A minibinder against a putative restriction endonuclease domain

The target is a putative restriction endonuclease domain-containing protein from Nocardiopsaceae, and the sequence used here may be just one domain of it. The site centres on a strand whose backbone is available for pairing, with helices and loops around it.

Target sequence: MSTPVSAAEHDLAALADHLDPPEGYRVEIIAANLVVSPTPVGPRIKIASRLQYALRDVLTPDLEIAQTATLVIPHTGERYVPDLVVLPETLLDEHIWKFPATQALLAVEITSPGNAETDRVKKPRGYALGEVPAYLLIDTEHGRWTLFEEPERGVYQRQTQVNTGAKLLLPHPFTGPVDTARIV

Starting minibinder, 67 residues: GRREEEERRRALREARARLEPIAEDIRTRFADLGLEVRIMPTAPNPTPESLRIIVRPTPEALARAAR

Structure prediction before any mutation:
């Protein structure tokens, strides 16, 4: 069940638009909190980079992979900065930095010790409320990849888990699996 | 060891110090919005990467919005 945007959450969006965080930090809005957190460091950046190449091999030409994009969850006003997001290619011609989550085909989060609960618990709900068809969680602590699919009223109805090293099947519109062995 | 623990504490203090001016700026610029601003770790054994500035409405502000 989606939660309407409250007046207090609208105030957080205004704050996020005007906040100038210190170098090396980023801003998200998660549940009813504005969160200023450090940007990913080398090991997480390397995983994202390797995954981007693997995803490139299974994308259709109308789709593109972005890093650093902010997704806005329209029902809650939450804002997430996924490690990778797949969006329509033409949307990335626009001179914007906040993208509607409803336009995303896949969002990817890679865990680190500071964000694991957010990625495992809070973000699946938020991405599902944003109707993102697929959310991929790369849980580096447990060596496990979880693909959440079929969002319905803030809950993904399908979860597929594989251990790192296996091939992960992605849904339409992706054209083949991702080989997880060379990414983590 | 003892040296590694002191280095961890130093790194944590430095990370907190980098966030404190931002937290204070938020408190000052947006004082009228009824916001709590806290620097909090997300883990019981905190690291610099676990520190966040958390900004949320106060219970009073939420009660006003619900009216």
């Amino acid at each position: 069940m989606s939660t309407p945007v409250s007046a207090a959450e609208h105030d957080l969006a205004a704050l996020a638009d005007h906040l100038d965080p210190p170098e090396g930090y980023r801003v998200e809005i998660i549940a009813a909190n504005l969160v200023v957190s450090p940007t990913p460091v080398g090991p997480r950046i390397k995983i994202a980079s390797r995954l981007q190449y693997a995803l490139r091999d299974v994308l259709t030409p109308d789709l593109e992979i972005a890093q650093t994009a902010t997704l806005v969850i329209p029902h809650t006003g939450e804002r997430y900065v996924p490690d990778l997001v797949v969006l329509p290619e033409t949307l990335l011609d626009e001179h914007i930095w906040k993208f509607p989550a409803t336009q995303a085909l896949l969002a990817v989060e890679i865990t680190s010790p500071g964000n694991a609960e957010t990625d495992r618990v809070k973000k699946p709900r938020g991405y599902a409320l944003g109707e993102v068809p697929a959310y991929l969680l790369i849980d580096t602590e447990h060596g496990r990849w979880t693909l959440f699919e079929e969002p319905e009223r803030g809950v993904y109805q399908r979860q597929t888990q594989v251990n790192t090293g296996a091939k992960l099947l992605l849904p339409h519109p992706f054209t083949g699996p991702v080989d997880t062995a060379r990414i983590v | 060891g003892r040296r590694e623990e002191e280095e961890r504490r130093r790194a944590l203090r430095e990370a907190r110090a980098r966030l404190e001016p931002i937290a204070e700026d938020i408190r000052t610029r947006f004082a009228d919005l009824g916001l709590e601003v806290r620097i909090m770790p997300t883990a019981p054994n905190p690291t610099p990467e676990s520190l966040r500035i958390i900004v949320r409405p106060t219970p009073e502000a939420l009660a006003r919005a619900a009216r």

All structures and changes in binding described here are predictions, and none comes from an experiment.

In the starting design, the binder's second strand pairs with the target strand, through backbone hydrogen bonds from binder Ile53 to target Val36 and from binder Val55 to target Leu34. The binder's first helix covers target Leu15, Leu19, Pro22 and Tyr25. Each variant is made from the best design so far and compared with it. That design is the reference, initially the starting sequence.

I53F, in the binder's second strand, ranks lower than the reference and is dropped. Like isoleucine, phenylalanine lies against target Val36 and keeps the backbone hydrogen bond to it, but the pose shifts. The ring may be too bulky to fit without moving the binder.

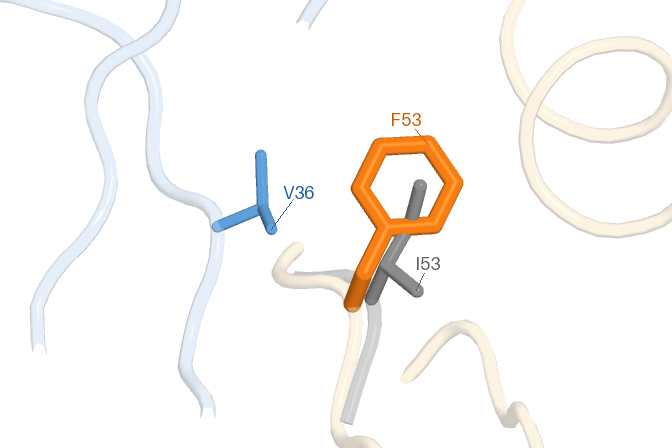
I53F beside target Val36, with the old side chain in gray, the new one in orange and the target in blue. Each close-up shows one of several predicted models, with close polar atoms joined by dashes; the discussion ignores those that don't recur across predictions.

Next along the strand, I54Y scores about level with the reference, so Ile54 stays. Both side chains rest on target Asn33 and Val35, and the larger tyrosine finds no new partner.

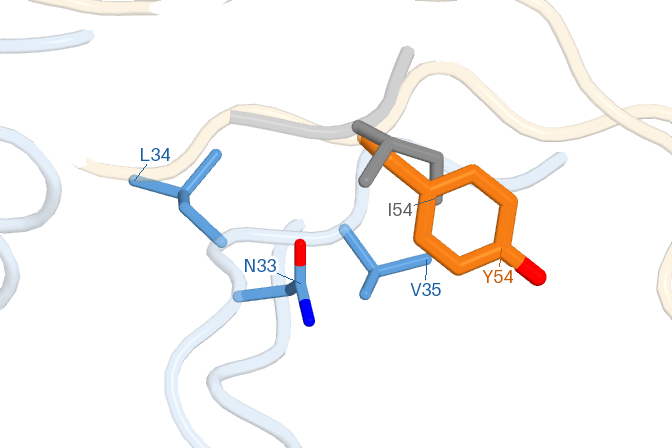
I54Y with target Asn33, Leu34 and Val35.

With T42W, in a binder loop, the design is expected to be a stronger binder. Threonine makes a hydrogen bond to the backbone of target Gly114. Tryptophan gives that up, lies against target Asn33 and Val35, and hydrogen-bonds to Thr118. The indole probably suits this spot because it is large enough to reach from the loop and cover part of the target strand. This variant becomes the reference.

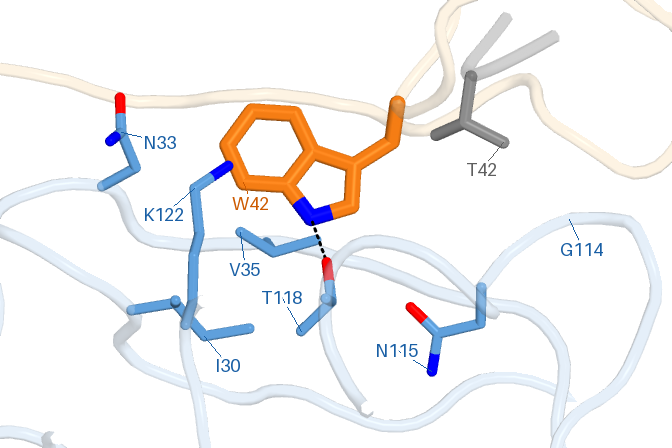
T42W among target residues including Asn33, Val35, Gly114 and Thr118.

L51V, in the second strand, leaves the ranking essentially unchanged and is not kept. Leucine only grazes target Pro38, and valine has no lasting contact. Elsewhere, binder Ser50 meets target Gly114, while binder Trp42 loses its hydrogen bond to Thr118. Either these changes offset each other or that bond contributes little.

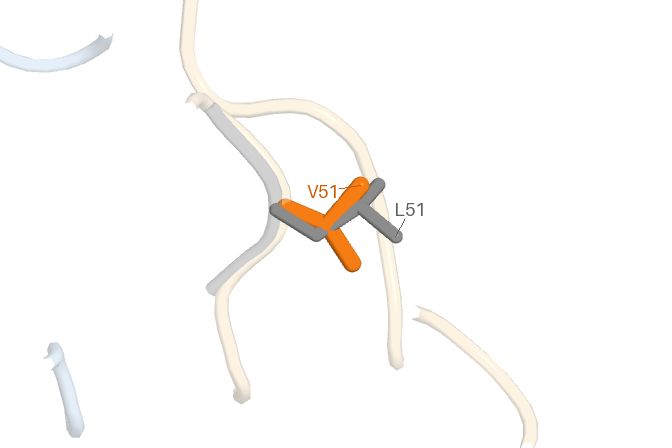
L51V, with no target residue near enough to be drawn.

The neighbouring substitution R52I scores below the reference. Arginine runs along target Val35, Ser37 and Pro38, making hydrogen bonds to Ser37 and the backbone of Gly114. Isoleucine touches Val35, Val36 and Ser37, but its side chain cannot make those bonds. Binder Ile22 also loses target Tyr25, and Trp42 comes off Asn33 and Val35, suggesting that the arginine helps seat the wider interface. Arg52 stays.

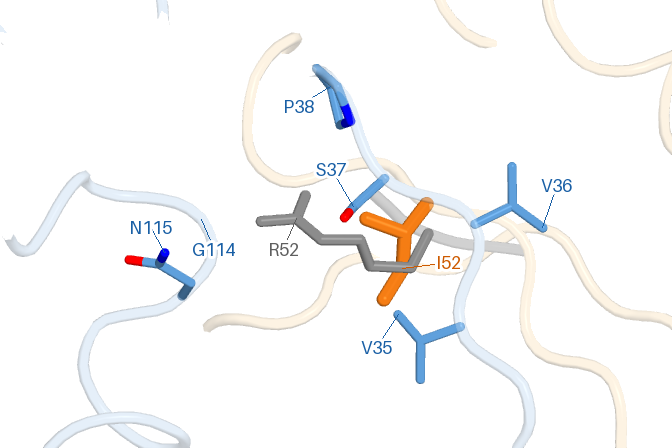
R52I with target Val35 to Pro38, Gly114 and Asn115.

A65R, in the second helix, is about as likely to bind as the reference, by the model. Alanine brushes target Ser6, Ala7 and Ala8, whereas arginine reaches Asp11 and forms a salt bridge. The ion pair may only repay the cost of shedding water and ordering a long side chain. The substitution is not carried forward.

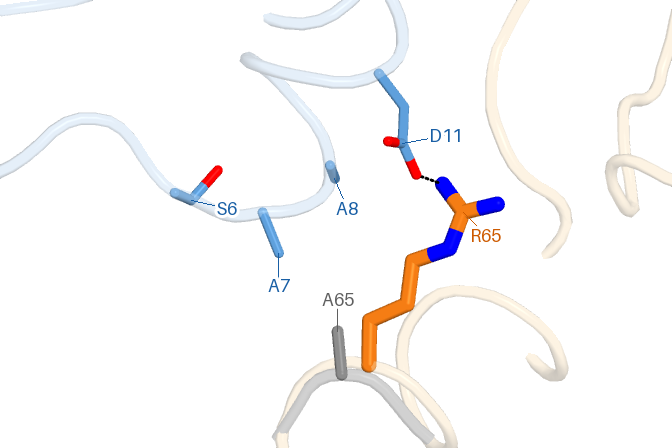
A65R with target Ser6, Ala7, Ala8 and Asp11.

Back in the second strand, L51K ranks lower and is discarded. Lysine makes only glancing contact with target Tyr25 and Pro38, while binder Trp42 loses both its hydrogen bond to Thr118 and its packing against Asn33 and Val35. Valine at position 51 costs that bond without changing the rank, so the lost packing, or the new charge itself, is the likelier cause.

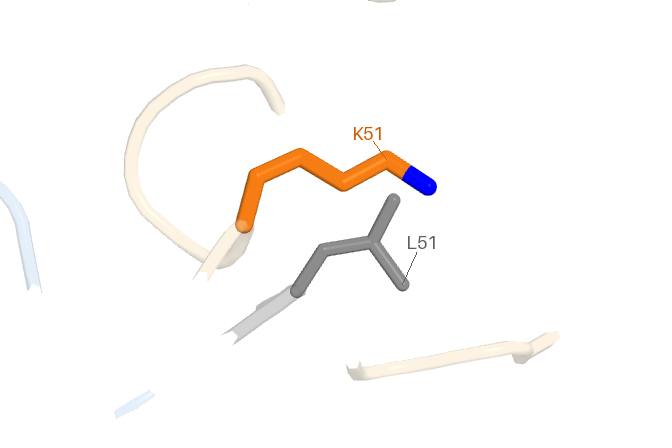
L51K, shown alone because no target residue lies close enough.

Combining R29N in the first helix with V55L in the second strand gives a variant that scores far below the reference. Asparagine loses the hydrogen bond that arginine makes to the backbone of target His18. Leu55 keeps the pairing and packing with target Leu34 and also reaches Leu15, but binder Ile26 parts from target Leu19. The leucine could be crowding the helix just as it loses a polar anchor, although the two effects cannot be separated. Neither substitution is kept.

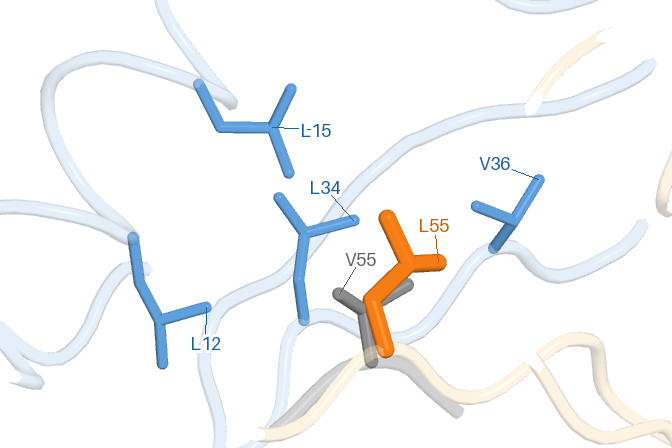
V55L with target Leu12, Leu15, Leu34 and Val36.

R29S, together with M40I in the first strand, is expected to give a weaker binder than the reference. Serine also loses the bond to target His18, and position 40 has no stable target contact as either residue. Binder Ile22 slips off Tyr25, and Trp42 off Asn33. Both variants that shorten Arg29 rank lower, which hints that its reach matters, though neither tests it alone. The reference stands.

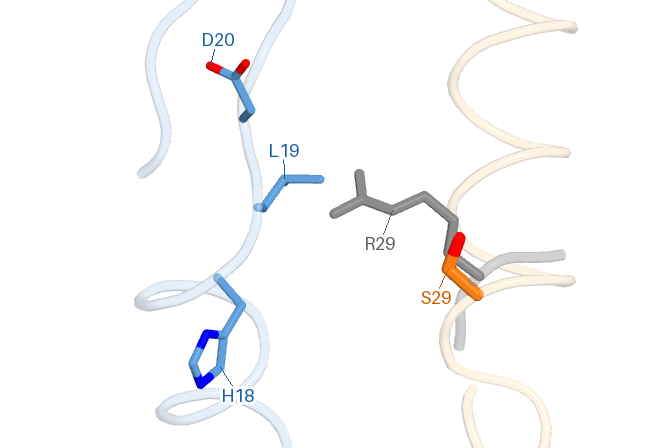
R29S with target His18, Leu19 and Asp20.

By the model, R52T in the second strand makes binding less likely. Threonine touches only target Ser37 and keeps neither of arginine's hydrogen bonds. Again binder Ile22 loses Tyr25 and Trp42 loses Asn33. Since a short polar residue and a nonpolar one both fall below arginine, the position seems to need length and hydrogen-bond donors together. Arg52 is retained.

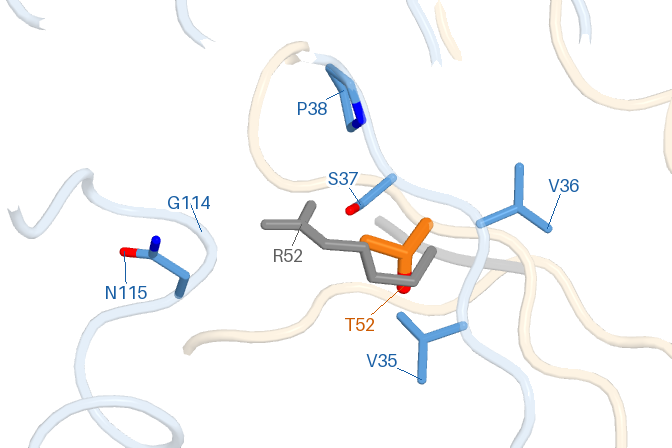
R52T beside target Val35 to Pro38, Gly114 and Asn115.

L33R, in the loop after the first helix, ranks about the same as the reference and is not adopted. Neither side chain holds a contact with the target in this comparison, so the added charge has no steady partner there.

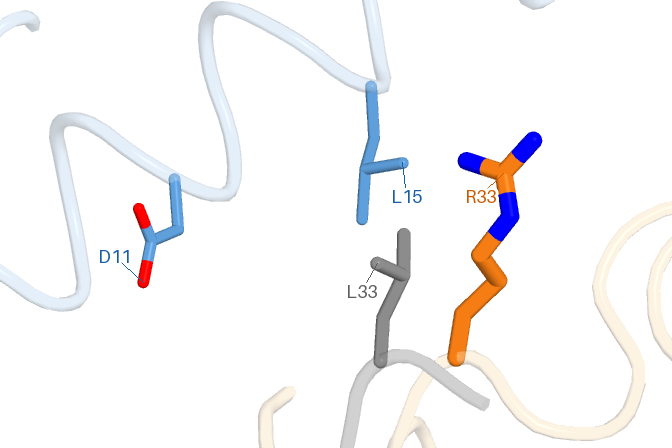
L33R with target Asp11 and Leu15.

The pair L19M, in the first helix, and N45D, in the loop carrying Trp42, scores above the reference. Binder Leu19 rests on target Tyr25, whereas methionine settles against Pro38, perhaps because its flexible, unbranched chain fits the proline ring well. Position 45 has no persistent contact before or after, so the contacts would not explain any effect it has. The gain cannot be assigned to either substitution, and both pass into the new reference.

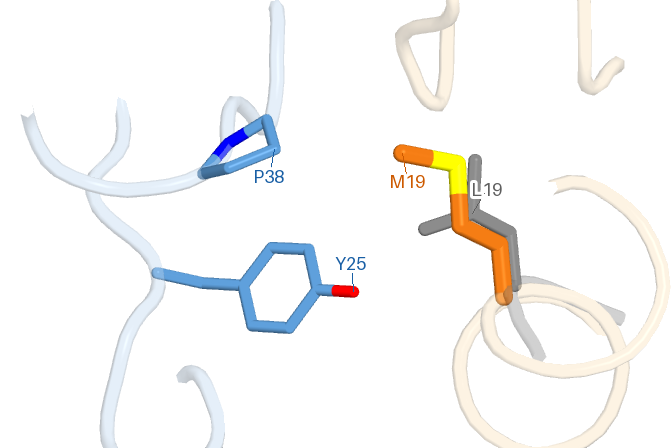
L19M with target Tyr25 and Pro38.

P57F, toward the end of the second strand, ranks higher than that reference. Proline touches target Ala8 and Leu12, while phenylalanine spreads across Glu9, His10, Asp11 and Leu12. The broad ring probably covers this stretch more fully, since even charged residues offer nonpolar carbon to lie against. Binder Phe30 also gains contact with target His18. Phe57 is carried forward.

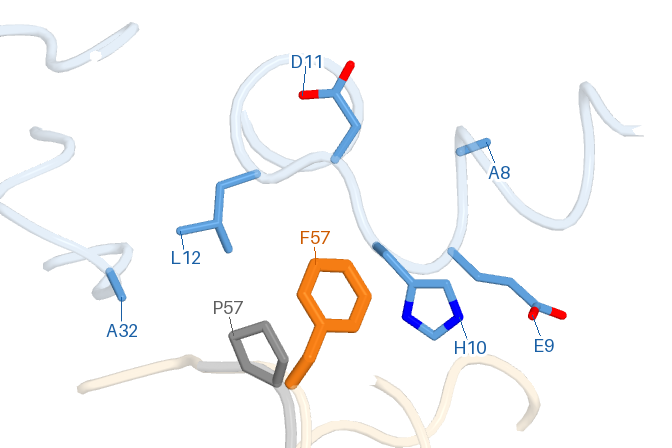
P57F with target Ala8 to Leu12 and Ala32.

A variant with I22M in the first helix and L33Y in the following loop is less likely to bind, by the model. Methionine keeps isoleucine's contacts with target Pro22 and Tyr25 and adds Val36. Tyrosine loses the contact that binder Leu33 now makes with target Glu9. That loss or a poorer fit of methionine could be responsible, and the contacts do not settle which. Both substitutions are dropped.

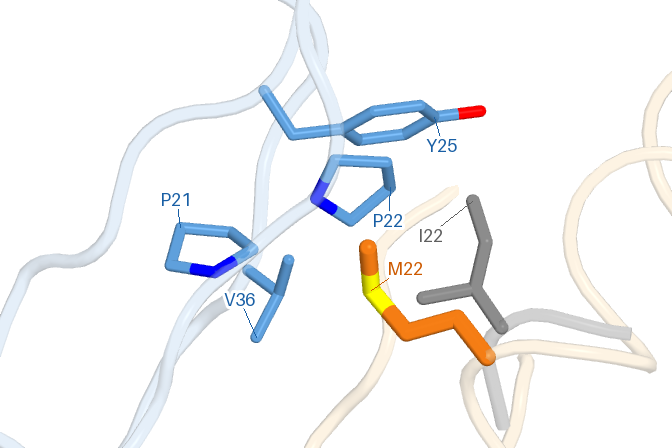
I22M with target Pro21, Pro22, Tyr25 and Val36.

W42S in the loop, combined with F57P in the second strand, scores below the reference and is not kept. Serine only skims target Gly114 and Asn115, giving up tryptophan's contacts with Asn33, Val35 and Thr118. Proline trades the ring's broad coverage for faint contact with target Ala8, Leu12 and Ala32, and binder Arg52 loses its hydrogen bond to Ser37. The result agrees with the earlier gain from each aromatic residue, though it does not apportion the loss.

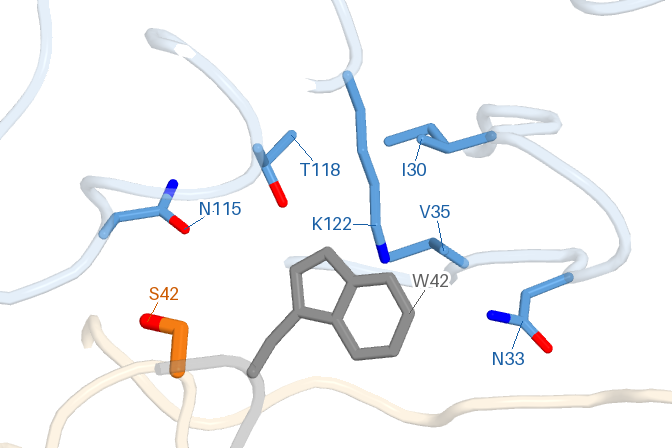
W42S among target residues including Asn33, Val35, Asn115 and Thr118.

The best design overall carries L19M, T42W, N45D and P57F. It ranks far higher than the starting design, and its interface is predicted with confidence.

Final sequence: GRREEEERRRALREARARMEPIAEDIRTRFADLGLEVRIMPWAPDPTPESLRIIVRFTPEALARAAR

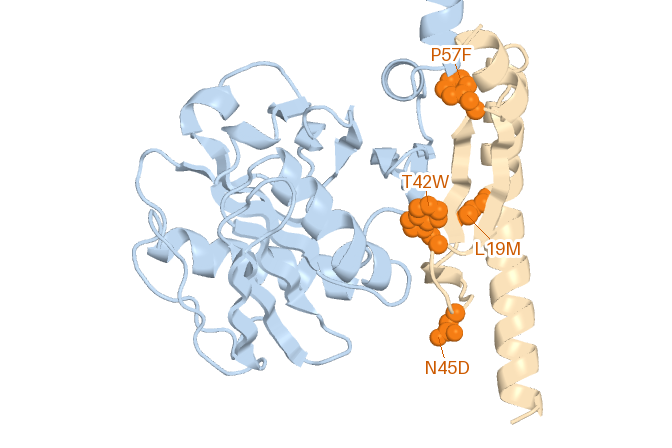
The whole final complex, with the target in pale blue, the binder in pale orange and the side chains that differ from the start as orange spheres.

For this target, the predictions favor a binder strand that pairs with target Leu34 and Val36, with compact, beta-branched side chains such as Ile53 and Val55 at the pairing positions. They favor large aromatics around that core, with binder Trp42 over target Asn33 and Val35, and Phe57 along Glu9 to Leu12. Position 52 does best with the long, hydrogen-bonding arginine, which reaches target Ser37 and Gly114. On the binder's first helix, nonpolar Met19, Ile22, Ile26 and Phe30 cover target Pro38, Tyr25, Pro22, Leu19 and Leu15, while Arg29 bonds to the backbone of His18. Support for Met19, Arg29 and the loop residue Asp45 comes only from paired substitutions.

The predictions disfavor phenylalanine at binder position 53, lysine at 51, short residues at 52 and, less certainly, short residues at 29 or leucine at 55. A salt bridge from position 65 or a larger residue at 54 brings no predicted gain, so added contact or bulk is best judged by how the whole interface responds.